Engineer: The target is a Clp R domain-containing protein from an unclassified Mycobacterium: MFERFTETARQSIVGSQREAKSLNQASVGAELLLVSVLDQPDPILGPILESHGINAAAVRGRIWAVCDAGGETPSGHIPFSPEVKKALELSLRESLGLGHTEIGPLHLLLGVLAEGDNAGVQTLRDLNVDVAALTRELKTRAG

The starting design is a 64-residue minibinder: MSYKELSKEEQEKLIKKVEELAKKYKGNPEKLRKEVYKMMDKYKENDVFLFSLEAYLEDIIANQ

The two are predicted to dock like this:
Amino acid sequence: MFERFTETARQSIVGSQREAKSLNQASVGAELLLVSVLDQPDPILGPILESHGINAAAVRGRIWAVCDAGGETPSGHIPFSPEVKKALELSLRESLGLGHTEIGPLHLLLGVLAEGDNAGVQTLRDLNVDVAALTRELKTRAG
Amino acid sequence: MSYKELSKEEQEKLIKKVEELAKKYKGNPEKLRKEVYKMMDKYKENDVFLFSLEAYLEDIIANQ
Repeated sequence: MFERFTETARQSIVGSQREAKSLNQASVGAELLLVSVLDQPDPILGPILESHGINAAAVRGRIWAVCDAGGETPSGHIPFSPEVKKALELSLRESLGLGHTEIGPLHLLLGVLAEGDNAGVQTLRDLNVDVAALTRELKTRAG
Repeated sequence: MSYKELSKEEQEKLIKKVEELAKKYKGNPEKLRKEVYKMMDKYKENDVFLFSLEAYLEDIIANQ
């Protein structure tokens, strides 16, 4: 299970929890997983993001502008939101469906997009990203 | 591809166990990782809670 995730995918997951902690969130939201994925270098994902006008700083800026910084967090562990749990399950399904053996940042993004009804997808739509076109290109370039 | 969730009680026990191990092996992140992964091997592969627990482990190590 743990070995299926690439180092950059693991850094995305760790980074999303750290950012949720810095924002005093009760759970790790899909928007935080999304922006942490966008932070990772990836030779396939990077050019696709650029061609769709997706900028990690702009996405993060939007997230932080609308984020309601929480109060006190009772423990150090911050659980995944239900949407992130589903997105992680879907990222495994996307990797397997493509015939891949590992889950990288591209598969994490596909998982967030496939979950579909989450704050990460909404952030992309608010920034005028054509989510359907993005999804199609990601699958074409991955496969 | 099937997903099964650990109960909240089991999740809380695992979180506490990671915290106990982190105290016991403070300053020895390789031993800490080894013990936490050994503990996790007892569970089913597809439980996404274990990914959040791995992320928590790495956060603890980074802040030691």

Where do they meet?

Analyst: Mainly along binder helix 3. Its V48, L50 and F51 cover a hydrophobic patch formed by target M1, F2, F5, F80 and L88. Binder S52 hydrogen-bonds to target H77, while binder E54 and D59 form salt bridges with target R10 and K21, respectively. All structures and binding effects here are computed, not measured, and may be mistaken. Each variant is compared with the reference, the best design so far.

Engineer: Give me a call on E45P, in the loop before helix 3: keep, cut, or indifferent?

Analyst: Indifferent; predicted binding is flat. Glutamate only grazes target M1, whereas proline rests against it, but that added contact brings no evident gain. The starting design remains the reference.

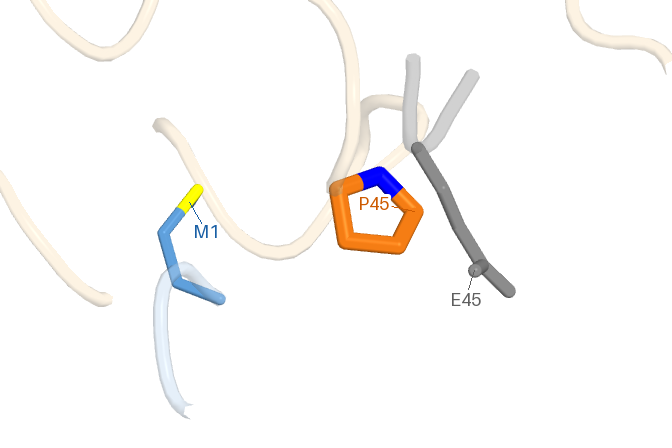
E45P beside target M1, with the old side chain gray, the new one orange and target residues blue. In every panel, a dashed line is a polar contact in that particular model; the discussion ignores those that don't recur across predictions.

Engineer: Consider N46G in that loop, with L50V and A55L in helix 3. Do they raise, lower, or preserve binding?

Analyst: They lower it in the prediction, and no reliable pose emerges. N46 only brushes target M1 and L92, but L50 covers target M1 and F2, and A55 sits against target V14 and Q17. Valine may reach too little and leucine may crowd, though their effects can't be separated.

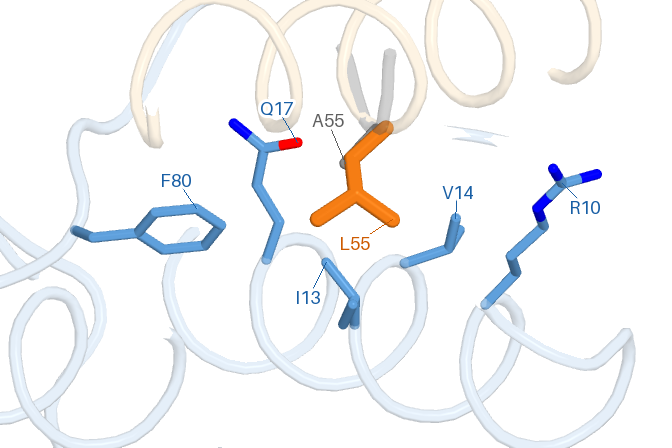
A55L, laid onto the earlier design's pose, with target V14 and Q17.

Engineer: Would the binder bind better or worse after E54R, in helix 3?

Analyst: Neither, it should be similar. Arginine still lies against target F2, but the salt bridge to target R10 goes, as does binder M40's contact with F2. Even charge reversal is tolerated, so that bridge seems dispensable. The reference stands.

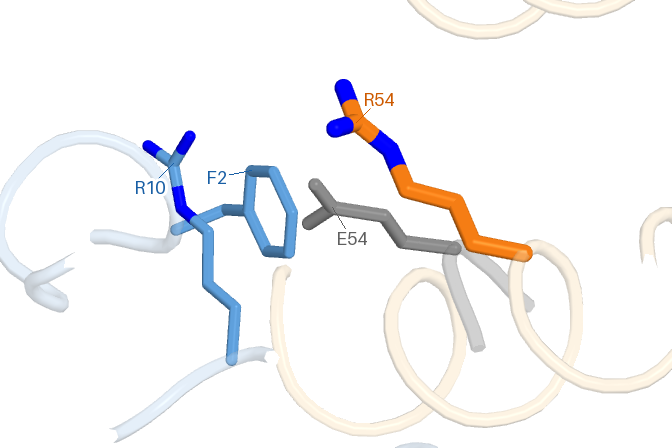
E54R with target F2 and R10.

Engineer: Does the N46Y, S52I, D59L variant hold onto the target as well as the reference?

Analyst: No, it is predicted to hold less well, and its placement is uncertain. Besides enlarging a peripheral loop residue, it removes the hydroxyl that bonds to target H77 and the carboxylate that pairs with target K21. Hydrophobic side chains can do neither job, so either loss could contribute.

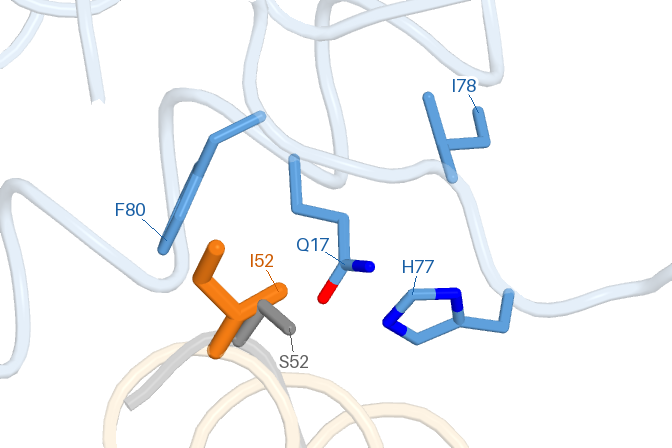
S52I, laid onto the earlier design's pose, with target H77 and F80.

Engineer: What's your call on M40W in helix 2, together with N46K and L50Y?

Analyst: Indifferent; computed binding is about level, though doubtful because the pose is unreliable. In the reference, M40 and L50 both touch target F2, and N46 is marginal. I can't say where the larger replacements sit, and they aren't carried forward.

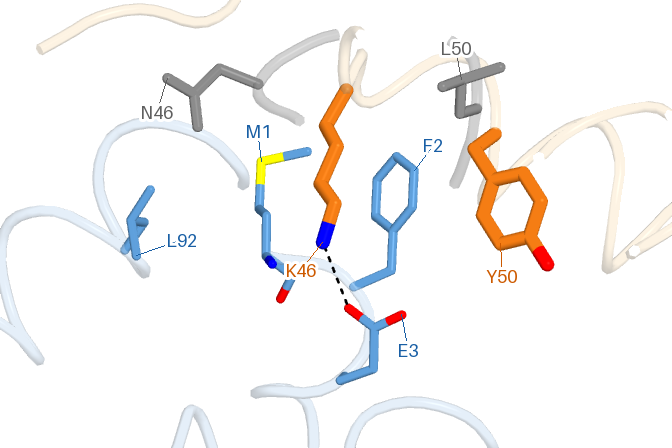
N46K and L50Y with target M1, F2, E3 and L92.

Engineer: Consider S52V alone. What does it do to binding?

Analyst: It lowers predicted binding and leaves the pose unsettled. Serine lies against target H77 and F80 and hydrogen-bonds to the histidine. Valine is bulkier and has no hydroxyl, so the cost may come from crowding, the missing bond, or both.

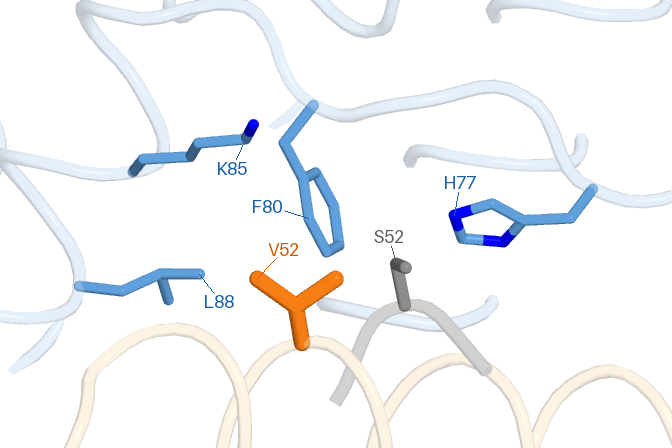
S52V with target H77, F80, K85 and L88.

Engineer: Would binding be better or worse after D59S, late in helix 3?

Analyst: Worse, the prediction suggests, with no dependable pose. Aspartate pairs with target K21, and a short, neutral serine cannot form that salt bridge. As the only mutation, it suggests this charge pair matters more than the one at binder position 54.

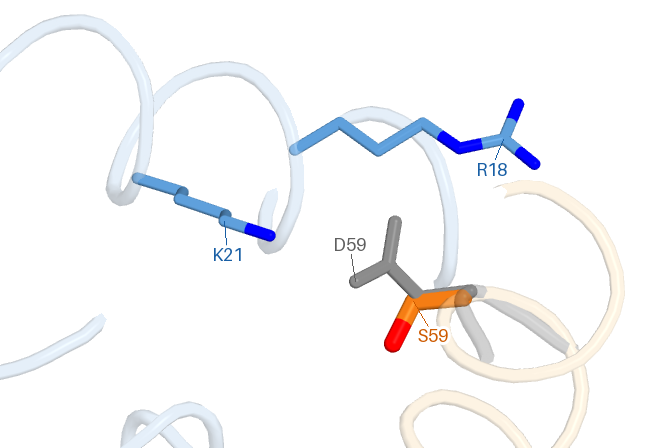
D59S, laid onto the earlier design's pose, with target R18 and K21.

Engineer: Does the E45H, A55G, Y56F variant hold on as well as before?

Analyst: Yes, about as well in the model. Histidine skims target M1 much as glutamate does. Glycine gives up alanine's packing on target V14 and Q17, while phenylalanine retains tyrosine's contact with target G76 and H77. Backbone hydrogen bonding to Q17 moves from binder position 56 to positions 52 and 55, perhaps compensating. The reference is unchanged.

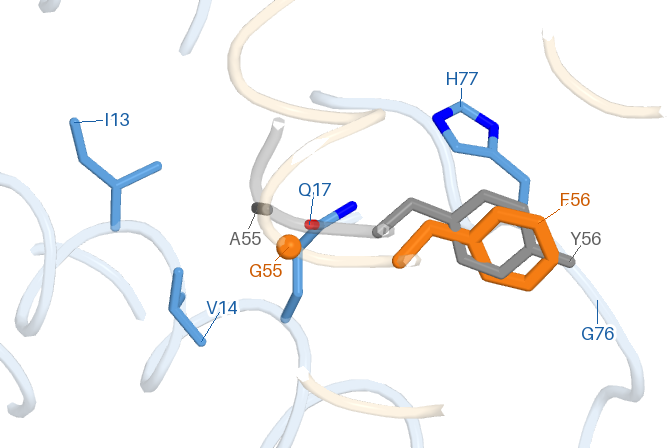
Y56F and A55G with target V14, Q17, G76 and H77.

Engineer: Give me a call on D41M in helix 2, with V48I and F51L in helix 3.

Analyst: Keep; predicted binding improves greatly, and this becomes the reference. I48 retains valine's contacts with target K85 and L88 and also reaches F80. L51 keeps target F2, F5 and F80, leaves M1, and picks up R10 and I13. Position 41 has no steady target contact before or after. Elsewhere, binder E5 gains a salt bridge to target K85, and binder D47 settles against target M1, hydrogen-bonding to its backbone. The aliphatic pair may fit the hydrophobic patch better, but no single mutation can take the credit.

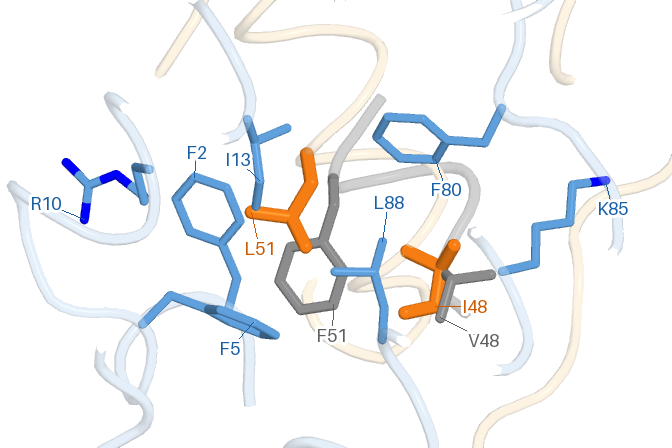
F51L and V48I with target F2, F5, R10, I13, F80, K85 and L88.

Engineer: Consider M1L, at the binder's own N-terminus. Does it raise, lower, or preserve binding?

Analyst: It preserves predicted binding. Methionine has no lasting contact, while leucine reaches target L92 and L96. Hydrophobic contact from a potentially mobile chain end may be worth little, and the mutation isn't adopted.

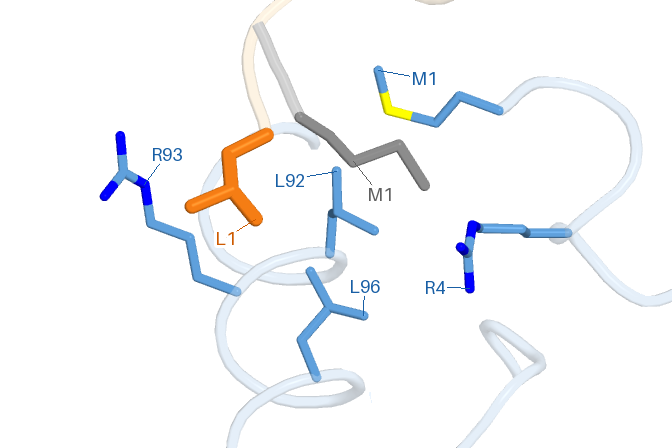
Binder M1L with target L92, R93 and L96.

Engineer: Would the binder do better or worse with M1Q, L51I and E58L?

Analyst: Much worse, by prediction. Binder position 1 still makes no steady contact, and position 58 still touches target V14, though without its charge. Isoleucine at 51 keeps target F2, F5 and I13 but loses R10 and F80, and binder D47 loses its bond to the target M1 backbone. Branching nearer the backbone may fit this patch poorly, but the other mutations could share the blame.

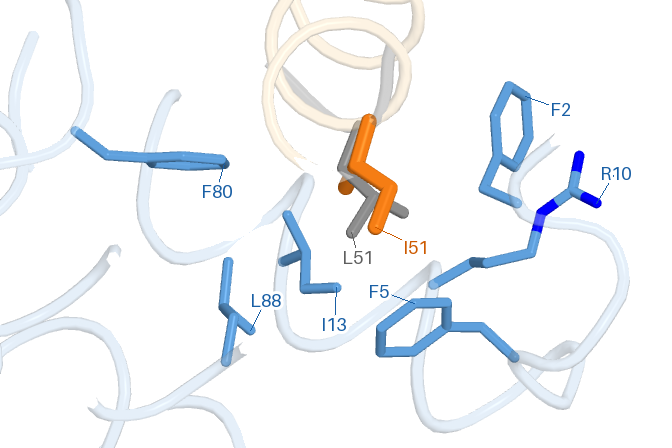
L51I with target F2, F5, R10, I13 and F80.

Engineer: Does the L50F, S52Y, A55I variant hold on as well as the reference?

Analyst: No, its computed hold is far weaker, and no convincing pose appears. Each mutation adds bulk on helix 3: position 50 faces target F2, 52 faces H77 and F80, and 55 faces V14 and Q17. Large replacements for serine and alanine may keep the helix from seating.

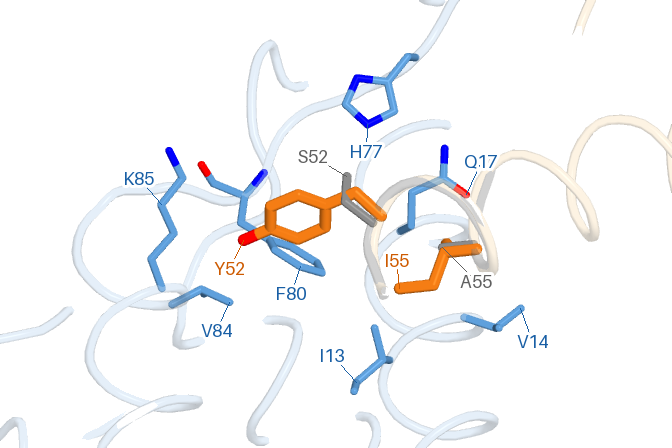
S52Y and A55I, laid onto the earlier design's pose, with target V14, Q17, H77 and F80.

Engineer: Keep, cut, or indifferent on I48P, near the start of helix 3?

Analyst: Cut; predicted binding worsens. Proline retains target F80 and K85 but no longer reaches L88. Binder D47 also loses its packing on target M1 and its bonds to the backbone of M1 and F2. Binder M1, N46 and F49 gain contacts with target L96, M1 and H77, respectively, apparently without making up the difference. Position 48 seems to benefit from isoleucine's reach.

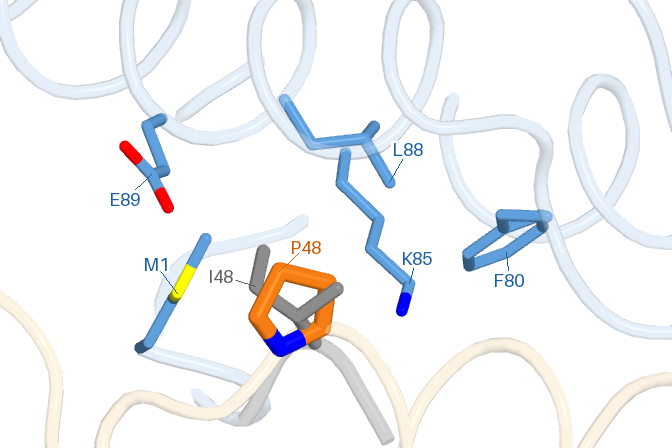
I48P with target F80, K85 and L88.

Engineer: Consider L53A, E54V and A55Y, consecutive in helix 3. How does binding respond?

Analyst: It falls sharply in the prediction, with no trustworthy placement. L53 only grazes target H77, E54 contacts target F2 and R10, and A55 faces target V14 and Q17. Since E54R is tolerated in the starting design, the lost salt bridge is a weak explanation alone. Tyrosine crowding position 55 is plausible but untested by itself.

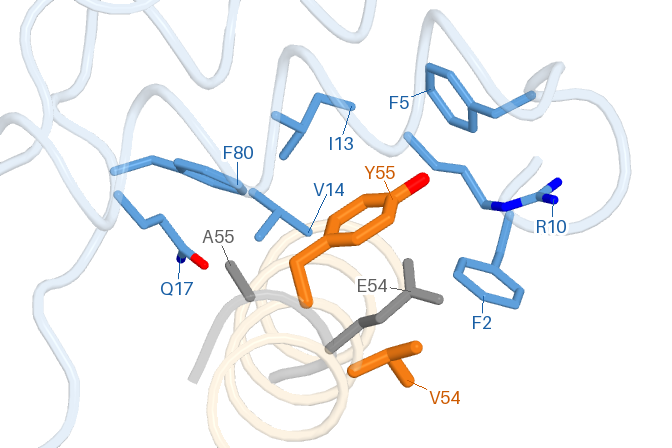
A55Y and E54V with target F2, R10, V14 and Q17.

Engineer: Better or worse after Y3F, in the binder's N-terminal loop?

Analyst: Neither, predicted binding is similar. Either ring rests on target E89, so the hydroxyl seems unnecessary. Binder D47's bond to the target M1 backbone also disappears at no clear cost. The reference keeps tyrosine.

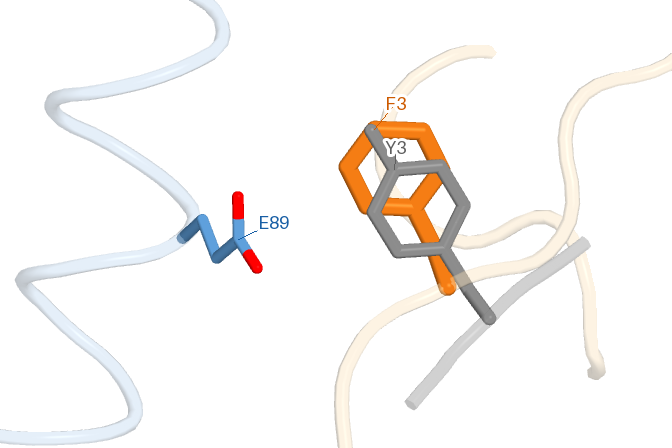
Y3F with target E89.

Engineer: Does the Y3K, Y37Q, L51N variant still hold on as well?

Analyst: No, it is expected to hold far less well, and the pose is unresolved. It removes the ring against target E89 and a helix 2 tyrosine that skims target F2 and R10. It also puts a polar amide where leucine meets target F2, F5, I13 and F80. Burying that amide is probably costly, although this variant doesn't isolate it.

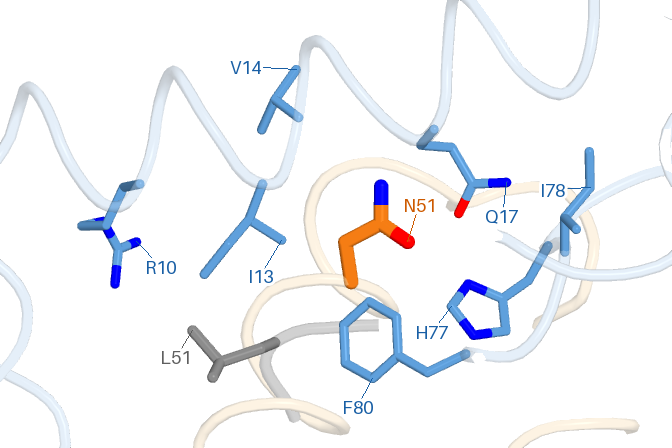
L51N with target R10, I13 and F80.

Engineer: Your call on L50F, S52T and N63I, all in helix 3?

Analyst: Cut; modelled binding worsens greatly. Yet F50 still touches target F2, and I63, like asparagine, only brushes target K21. T52 keeps the hydrogen bond to target H77 and packs against H77 and F80. The visible loss is binder D47's packing and hydrogen bonding at the target's N-terminus. Added bulk may shift the helix, but the contacts don't fully explain so large a drop.

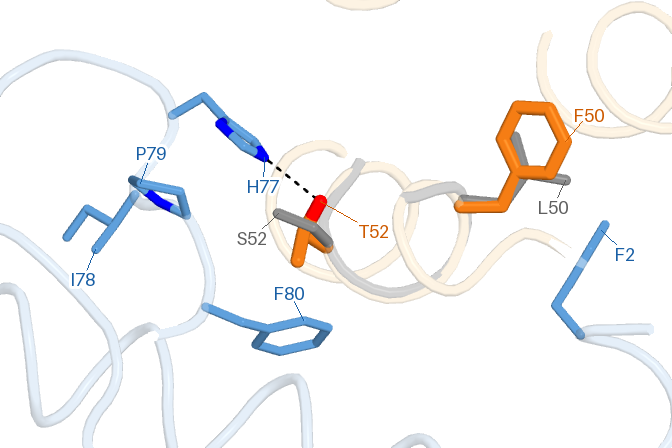
S52T and L50F with target F2, H77 and F80.

Engineer: Consider D47P, at the start of helix 3. Does it raise, lower, or preserve binding?

Analyst: It raises predicted binding and becomes the reference. Proline gives up aspartate's hydrogen bonds to the backbone of target M1 and F2 but still packs on both. Binder M41 now reaches target F2 and E3, and binder K44 forms a backbone-to-backbone hydrogen bond with F2, while binder E54 loses its F2 contact. Proline often suits a helix's first turn, and here it may help the target's N-terminus settle against the binder.

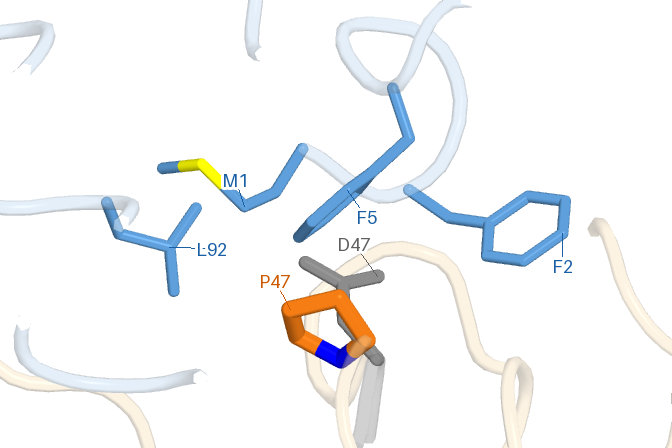
D47P with target M1, F2, F5 and L92.

Engineer: Which design comes out best overall?

Analyst: The one carrying D41M, D47P, V48I and F51L. It has a confidently modelled interface and is predicted to bind far better than the start: MSYKELSKEEQEKLIKKVEELAKKYKGNPEKLRKEVYKMMMKYKENPIFLLSLEAYLEDIIANQ

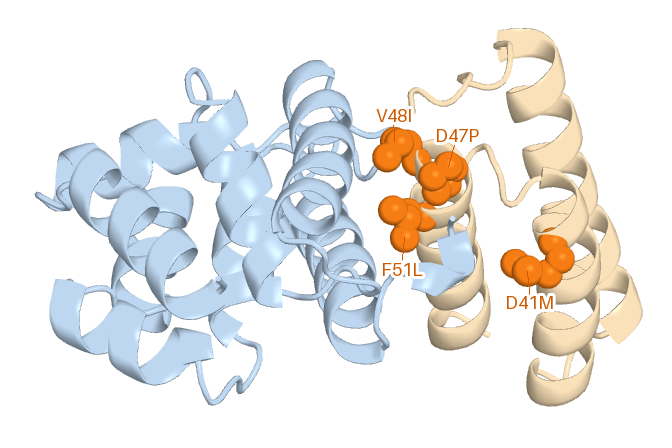
The final complex, with the target pale blue, the binder pale orange and side chains that differ from the start as orange spheres.

Engineer: So what does this target want from a binder?

Analyst: The predictions favor a closely fitted helix with aliphatic side chains on the hydrophobic patch. Binder I48 covers target F80, K85 and L88, and binder L51 meets target F2, F5, I13 and F80, though their benefit appears only jointly, alongside D41M. They also favor proline at binder position 47, which joins M40, M41 and L50 around target F2.

Further along, they favor a small serine at binder 52 for target H77 and an acidic residue at 59 for target K21. Binder 55 is probably best kept small, though that evidence comes only from combined mutations. The charge at binder 54 and the hydroxyl at 3 seem optional, and extra contact from positions 1 or 45 brings no clear gain.

The predictions argue against proline at binder 48, valine at 52 and removing the charge at 59. With less certainty, they also discourage isoleucine or asparagine at 51, phenylalanine at 50, and added bulk at 52 or 55.